Target, the HicB-like antitoxin of toxin-antitoxin system domain-containing protein: MKRYQFTTLIWEEEGVYVSKCVEIEVASCGDTPKEALDNLREAIDLWLKNAEFLGILTDALPSITSSEKFTSVIEVEAA

Starting nanobody binder, numbered sequentially: EVQLVESGGGVVQPGGSLRLSCAASGFTFIIDIFYWYRQAAGIERELIASISRDGDANYVDSVKGRFTISRDNSENTMYLQMNSLRAEDTGLYYCAAQAYDDRLGASIYYWGQGTLVTVSS

Co-folded model of the target and the binder:
């Protein structure tokens, strides 16, 4: 059983949607939020296969398999 | 604009050879890893080979010894030399590239359109 859950963030920059995975250093983009997410899913799949191939998957498992994951937006005043 | 364009696909007899190319253009990043994938009809895309910036190559067992991946960093181009081709090598061959984006703090993955390889009599 090899199902992993990844946390993803999507935001817009200059008419392009950027998608980024929180648990690993993987990103993608697309013309719509759905396209950006779909492209990110393919990139994460690639990362998984390569990470197993290179023997680095174990290092990332704690973040990927955490049972508690939260996201938030915070505001910080700048000087 | 970032593009990956594959070429070199075609129809070949069993035991034959083909050389695939993947030309990368529009990249302002160093391409860290190039990949070759293939997809037979009705099957998920399969990673078959990768090559790092330094030329370190890795292969899946089914192609090892028959396929050779290489890259020319000055041309920003990757190649796949396919020898001793078999019917089961038939499929759509995709180039992919991984490049680190400093601003995002992440690697961005890019995909080509694919080039068709048919091994049949």

Every structure and binding outcome here is computed, and none comes from a measurement.

## Variant 1: A106K

Q: What does A106K, in the binder's CDR3 loop, do to binding?

A: It weakens predicted binding. A small methyl group becomes a long, positively charged side chain. Neither design can be placed reliably on the target, so contacts cannot explain the loss. The starting sequence remains the working design.

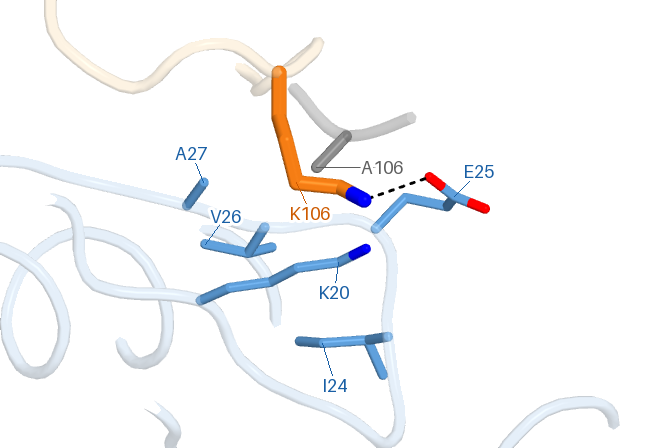
A106K near target K20, I24, E25, V26 and A27, with the old side chain gray, the new one orange and target residues blue. Here and below, any dashes link polar atoms that lie close in one sampled model; the description keeps to bonds found in a majority of the models.

## Variant 2: N58K

Q: How does N58K, in CDR2, compare with the working design in affinity?

A: It is predicted to outperform it by far. The binder now takes up a well-defined position, with K58 lying against F53 and L54 on a target helix. Lysine's long hydrocarbon stem may suit these nonpolar residues better than the short, polar asparagine does. N58K is carried forward.

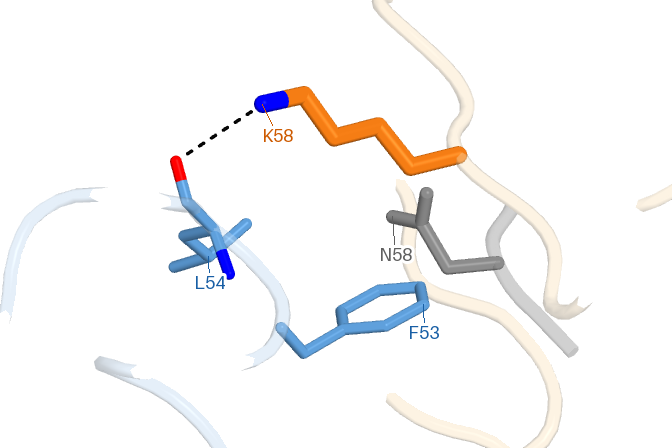
N58K beside target F53 and L54.

## Variant 3: S107G

Q: What does S107G, in CDR3, do to affinity?

A: It reduces predicted affinity sharply. Glycine keeps serine's backbone hydrogen bonds to E25 and A27 on a target strand, but its flexibility probably makes that pairing more costly. Elsewhere, binder R45 gains a salt bridge to target E42, while binder Y37 and L47 lose their hold on target N50.

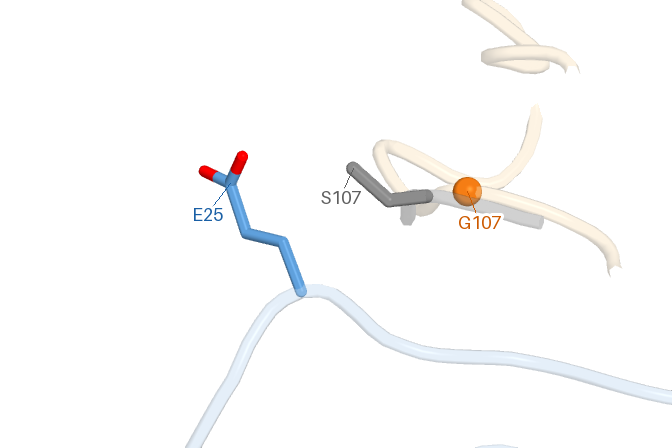
S107G with target E25.

## Variant 4: S50W

Q: If I introduce S50W in CDR2, does binding go down?

A: Yes, predicted binding drops. Serine grazes target F53 and L54, while the much larger tryptophan only brushes F53. Binder Y35, Y37 and L47 all lose interactions with target N50, which suggests that the added bulk shifts the binder on the helix.

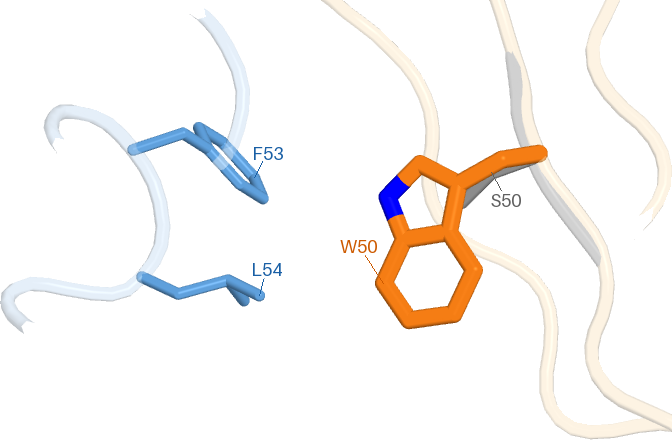
S50W near target F53 and L54, with the old binder laid onto the new pose.

## Variant 5: Y109M

Q: Is the CDR3 variant Y109M a weaker or stronger partner for the target?

A: Stronger, the prediction suggests. Tyrosine rests against target V26, L46 and W47, and methionine keeps only L46. A slim, flexible side chain may fit more comfortably between strand and helix, even though it touches less. Y109M joins N58K in the working design.

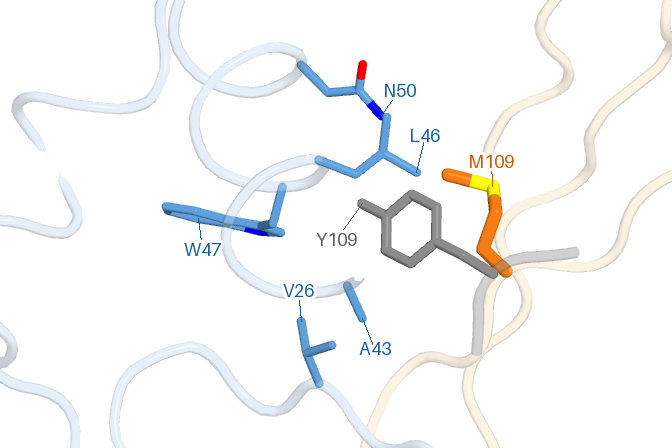
Y109M among target V26, A43, L46, W47 and N50.

## Variant 6: Y100K

Q: Would Y100K, in CDR3, make the binder better?

A: Probably not; it is predicted to be worse. A positive charge near target E25 could in principle form a salt bridge, but lysine only skims that residue, as tyrosine does. The contacts leave the loss unexplained.

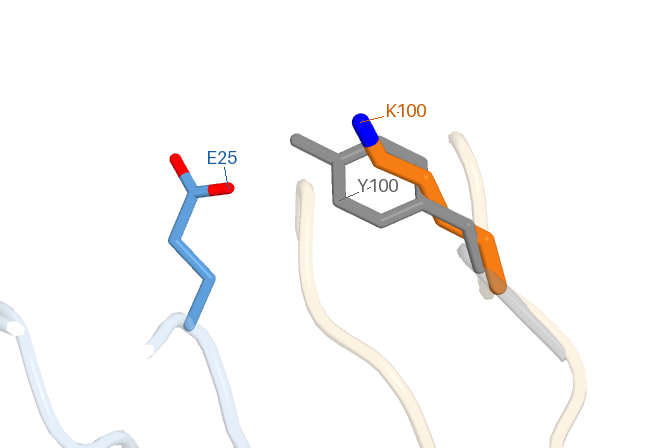
Y100K near target E25.

## Variant 7: A106P

Q: What does A106P, in CDR3, do to binding?

A: It greatly weakens modelled binding. Alanine nestles against target K20, E25, V26 and A27, whereas the proline variant has no reliable placement. Proline's ring may crowd this spot or bend the backbone just where it pairs with the target strand.

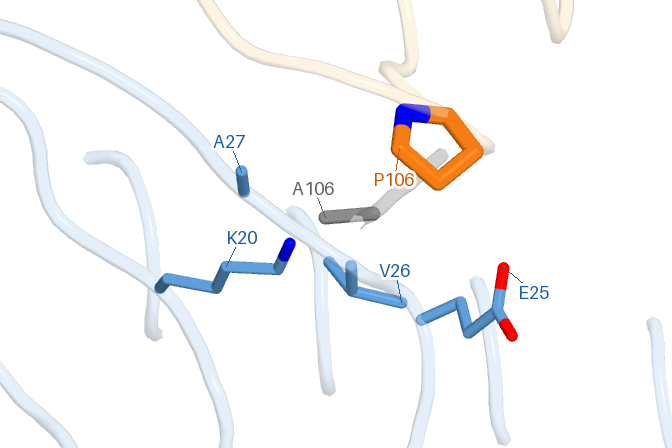
A106P with target K20, E25, V26 and A27.

## Variant 8: S107F

Q: How does S107F compare with the working design in affinity?

A: It is predicted to fall short. The backbone hydrogen bonds to target E25 and A27 persist, but the aromatic ring finds no packing of its own. Binder K58 gains a hydrogen bond to target L54, while binder A106 slips off target E25, perhaps nudged by its larger neighbour.

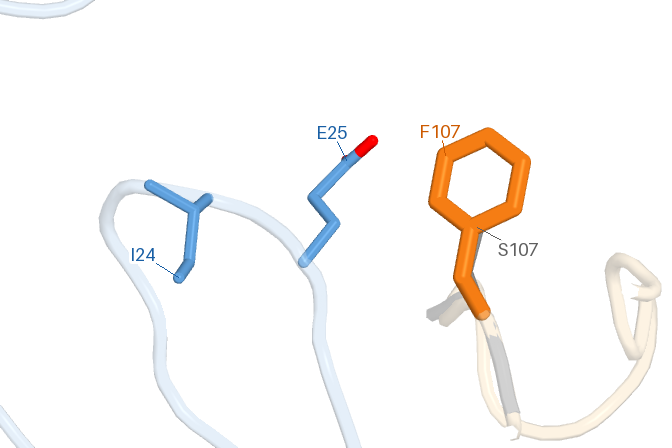
S107F beside target I24 and E25.

## Variant 9: S107M

Q: What does S107M do to affinity?

A: It lowers computed affinity a great deal. The backbone still bonds to target E25 but no longer to A27, and binder L104 comes away from target W11. The flexible methionine seems to support the strand pairing poorly.

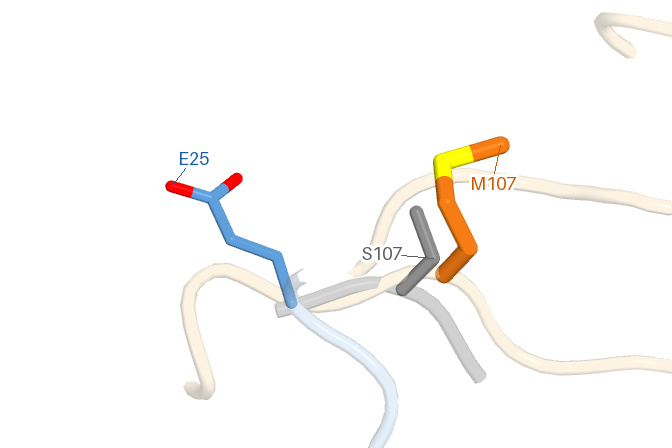
S107M with target E25.

## Variant 10: Y59I

Q: If I introduce Y59I in CDR2, does binding go down?

A: Yes, it is expected to drop. Both the aromatic tyrosine and the branched isoleucine make only glancing contact with target F53, and binder S50 gains packing on that ring. These contacts do not account for the decline.

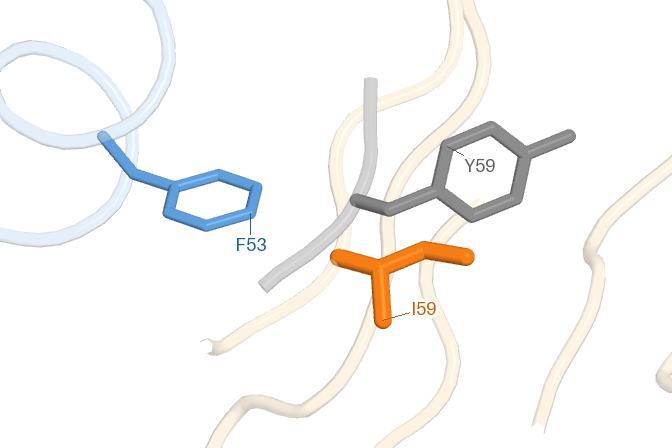
Y59I near target F53.

## Variant 11: L104Y

Q: Is the CDR3 variant L104Y a weaker or stronger partner?

A: Much weaker, by prediction. Tyrosine keeps leucine's packing against target W11 and V18 and its backbone hydrogen bond to K20, and adds packing and a hydrogen bond with target E13. The contacts alone do not explain the loss, though the site may prefer leucine's particular shape.

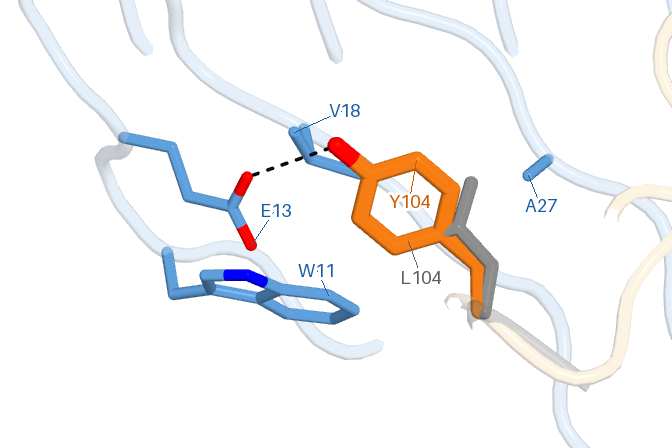
L104Y among target W11, E13, V18 and A27.

## Variant 12: K58F

Q: Would K58F, in CDR2, make the binder better?

A: Probably not; the prediction is far worse. Lysine lies along target F53 and L54, but with phenylalanine the binder's position becomes uncertain. Nonpolar character alone is apparently not enough, and lysine's flexibility or charged tip may matter too.

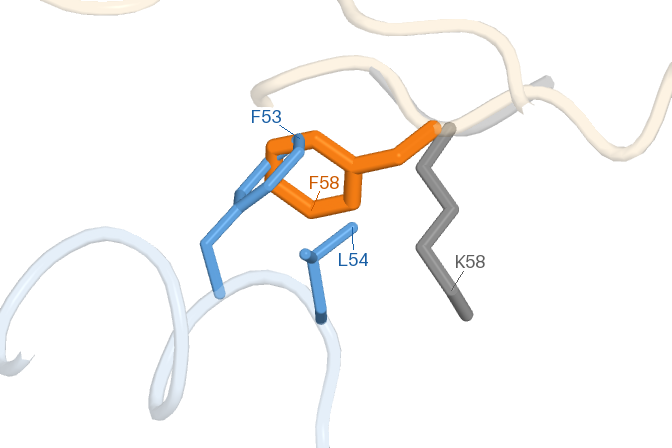
K58F near target F53 and L54, with the variant laid onto the earlier design's pose.

## Variant 13: S50L

Q: What does S50L, in CDR2, do to binding?

A: It weakens predicted binding severely. Leucine turns serine's light touch on target F53 and L54 into real packing, and binder E44 gains a salt bridge to target K49. However, binder G105 loses its backbone hydrogen bond to target K20. As with tryptophan, bulk here may disturb the fit elsewhere.

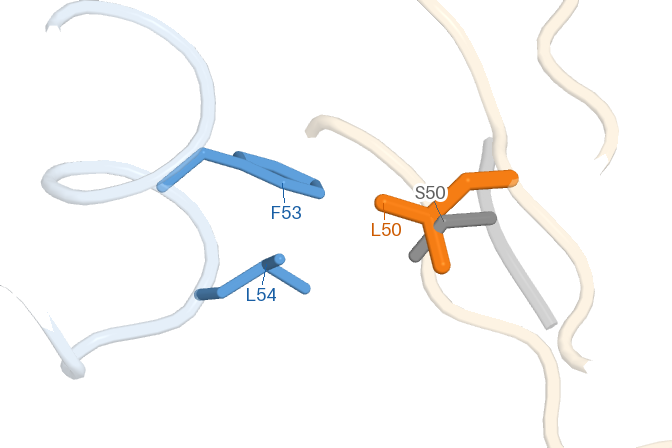
S50L beside target F53 and L54.

## Variant 14: S107H

Q: How does S107H compare with the working design in affinity?

A: Its computed affinity falls short. Histidine preserves the backbone pairing with target E25 and A27 and also leans on E25. Binder A106 loses its packing against target K20 and E25, so this ring, like phenylalanine's, may unseat its neighbour.

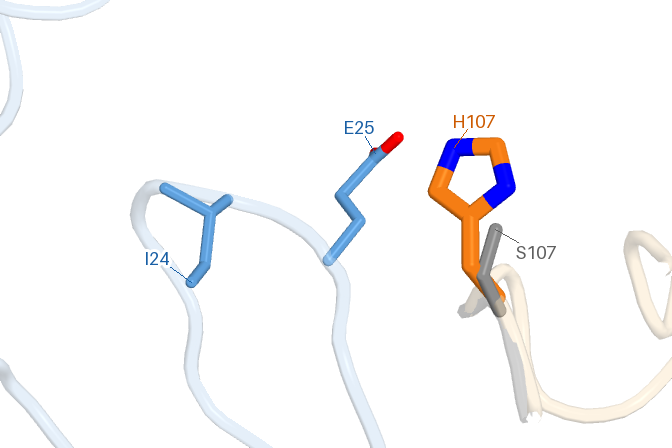
S107H with target I24 and E25.

## Variant 15: Y100H

Q: What does Y100H, in CDR3, do to affinity?

A: It reduces expected affinity. Tyrosine's faint contact with target E25 gives way to no lasting contact at all. That explains little, but since lysine also does worse here, tyrosine may help shape the loop itself.

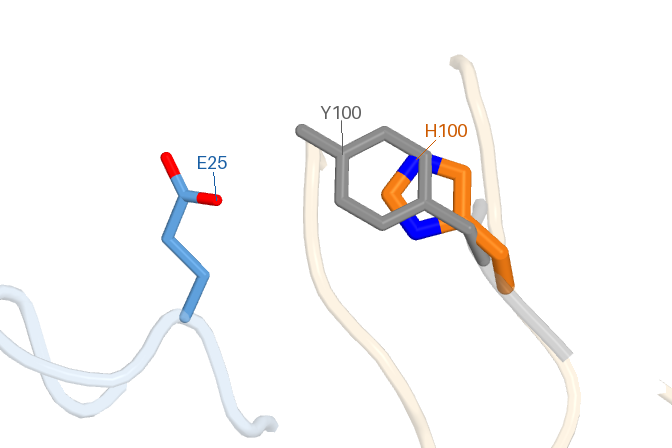
Y100H near target E25.

## Variant 16: Y35H

Q: If I introduce Y35H in CDR1, does binding go down?

A: Yes, modelled binding drops steeply. Tyrosine sits against target N50, which the smaller, more polar histidine hardly reaches. Binder M109 also loses its packing on target L46, suggesting that the larger ring helps seat the binder on the helix.

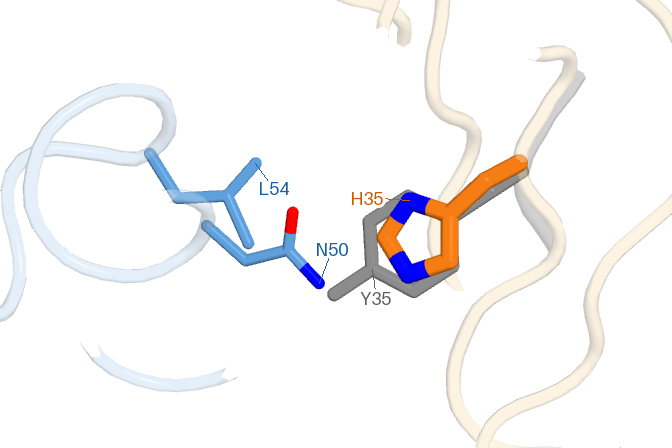
Y35H beside target N50 and L54.

## Variant 17: L104V

Q: Is the L104V variant a weaker or stronger partner?

A: Far weaker, according to the prediction. Valine retains the contact with target W11 and the backbone hydrogen bond to K20, but loses V18. Being a carbon shorter, it probably lacks leucine's reach across this nonpolar patch.

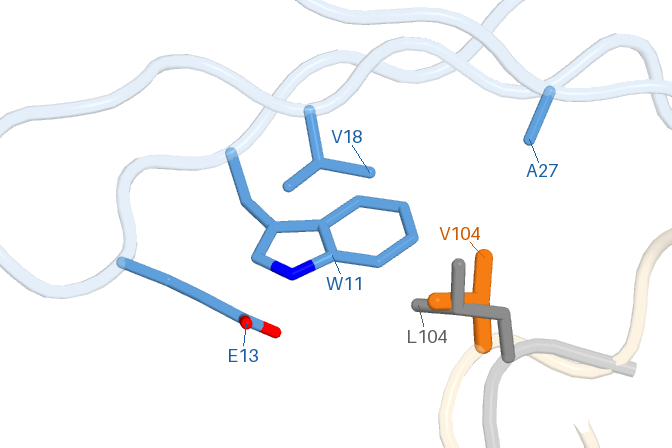
L104V among target W11, E13, V18 and A27.

## Variant 18: S107I

Q: Would S107I make the binder better?

A: Probably, yes; predicted binding improves. Isoleucine keeps the backbone bonds to target E25 and A27 and adds packing against V26. It branches close to the backbone, which favors a strand shape and may steady the pairing.

Elsewhere, binder Y35, Y37 and S50 gain packing on target L54, K49 and F53, respectively, while binder K58, L104 and A106 lose it on target L54, W11 and E25. S107I joins the working design.

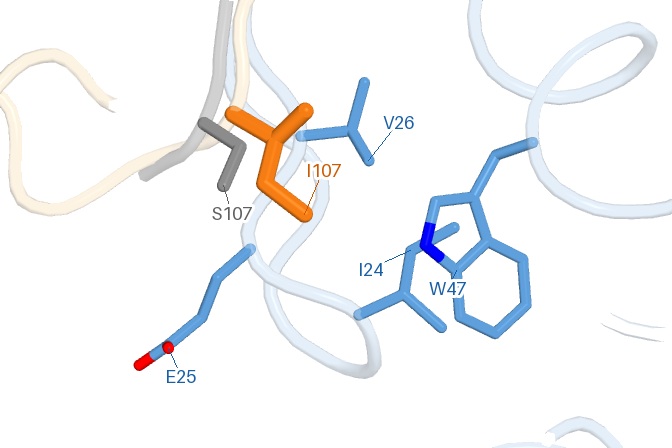
S107I with target I24, E25, V26 and W47.

## Variant 19: A106V

Q: What does A106V, in CDR3, do to binding?

A: It weakens predicted binding drastically. Alanine fits against target K20, V26 and A27, but the valine variant cannot be placed with confidence. Together with lysine and proline, this points to a site with room for little more than a methyl group.

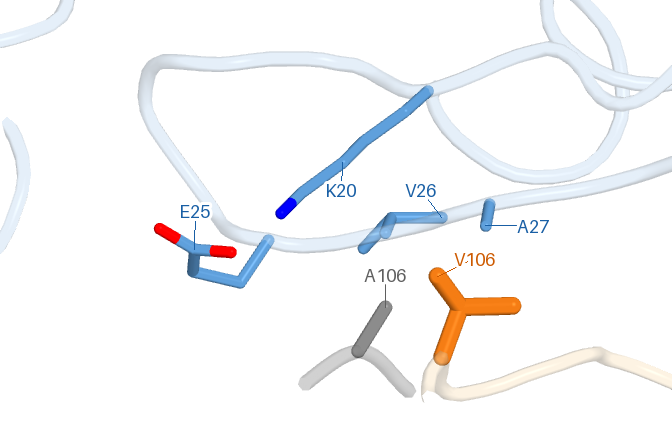
A106V beside target K20, E25, V26 and A27.

## What this target wants

The best design is N58K/S107I/Y109M, which is predicted to bind far better than the start: EVQLVESGGGVVQPGGSLRLSCAASGFTFIIDIFYWYRQAAGIERELIASISRDGDAKYVDSVKGRFTISRDNSENTMYLQMNSLRAEDTGLYYCAAQAYDDRLGAIIMYWGQGTLVTVSS

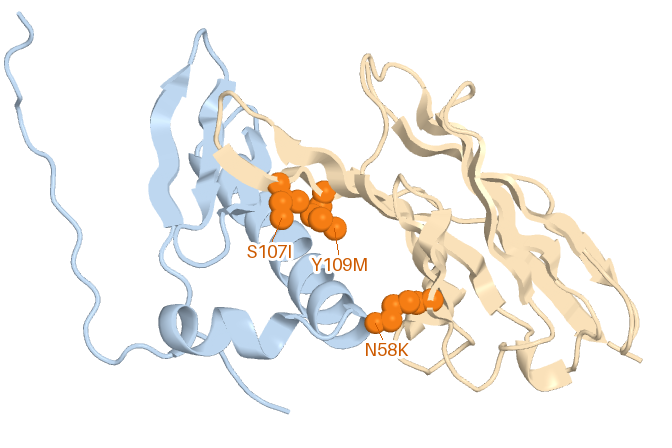
The whole final complex, with the target pale blue, the binder pale orange and the side chains changed by N58K/S107I/Y109M as orange spheres.

Along the target's strands, the predictions favor a CDR3 that pairs backbone to backbone with target E25 and A27. Binder position 107 makes this pairing and does best as the branched, nonpolar isoleucine, which also touches target V26. Position 106 favors a small alanine, and 104 a leucine that reaches target V18. Around them, binder R103 forms a salt bridge with target E13, the backbones of binder L104 and G105 bond to target K20, and binder I108 rests on target A27.

Along the helix, the predictions favor aromatic and flexible side chains. Binder Y35 meets target N50 and L54, and binder M109 meets target A43 and L46. Binder K58 lies on target F53 and hydrogen-bonds to the backbone of L54, while position 50 does best as a small serine. The binder's framework also contributes, although no variant tests it: Y37 and W111 hydrogen-bond to target N50 and E42, respectively, and L47 and V60 cover target F53.

In the binder, the predictions argue against enlarging 50 or 106, placing glycine, methionine or a ring at 107, putting phenylalanine at 58, and replacing Y35, Y59, Y100 or L104 with the residues tried. They appear to reward fit over added contact, since L104Y and S50L touch more of the target and fare far worse, while Y109M touches less and fares better.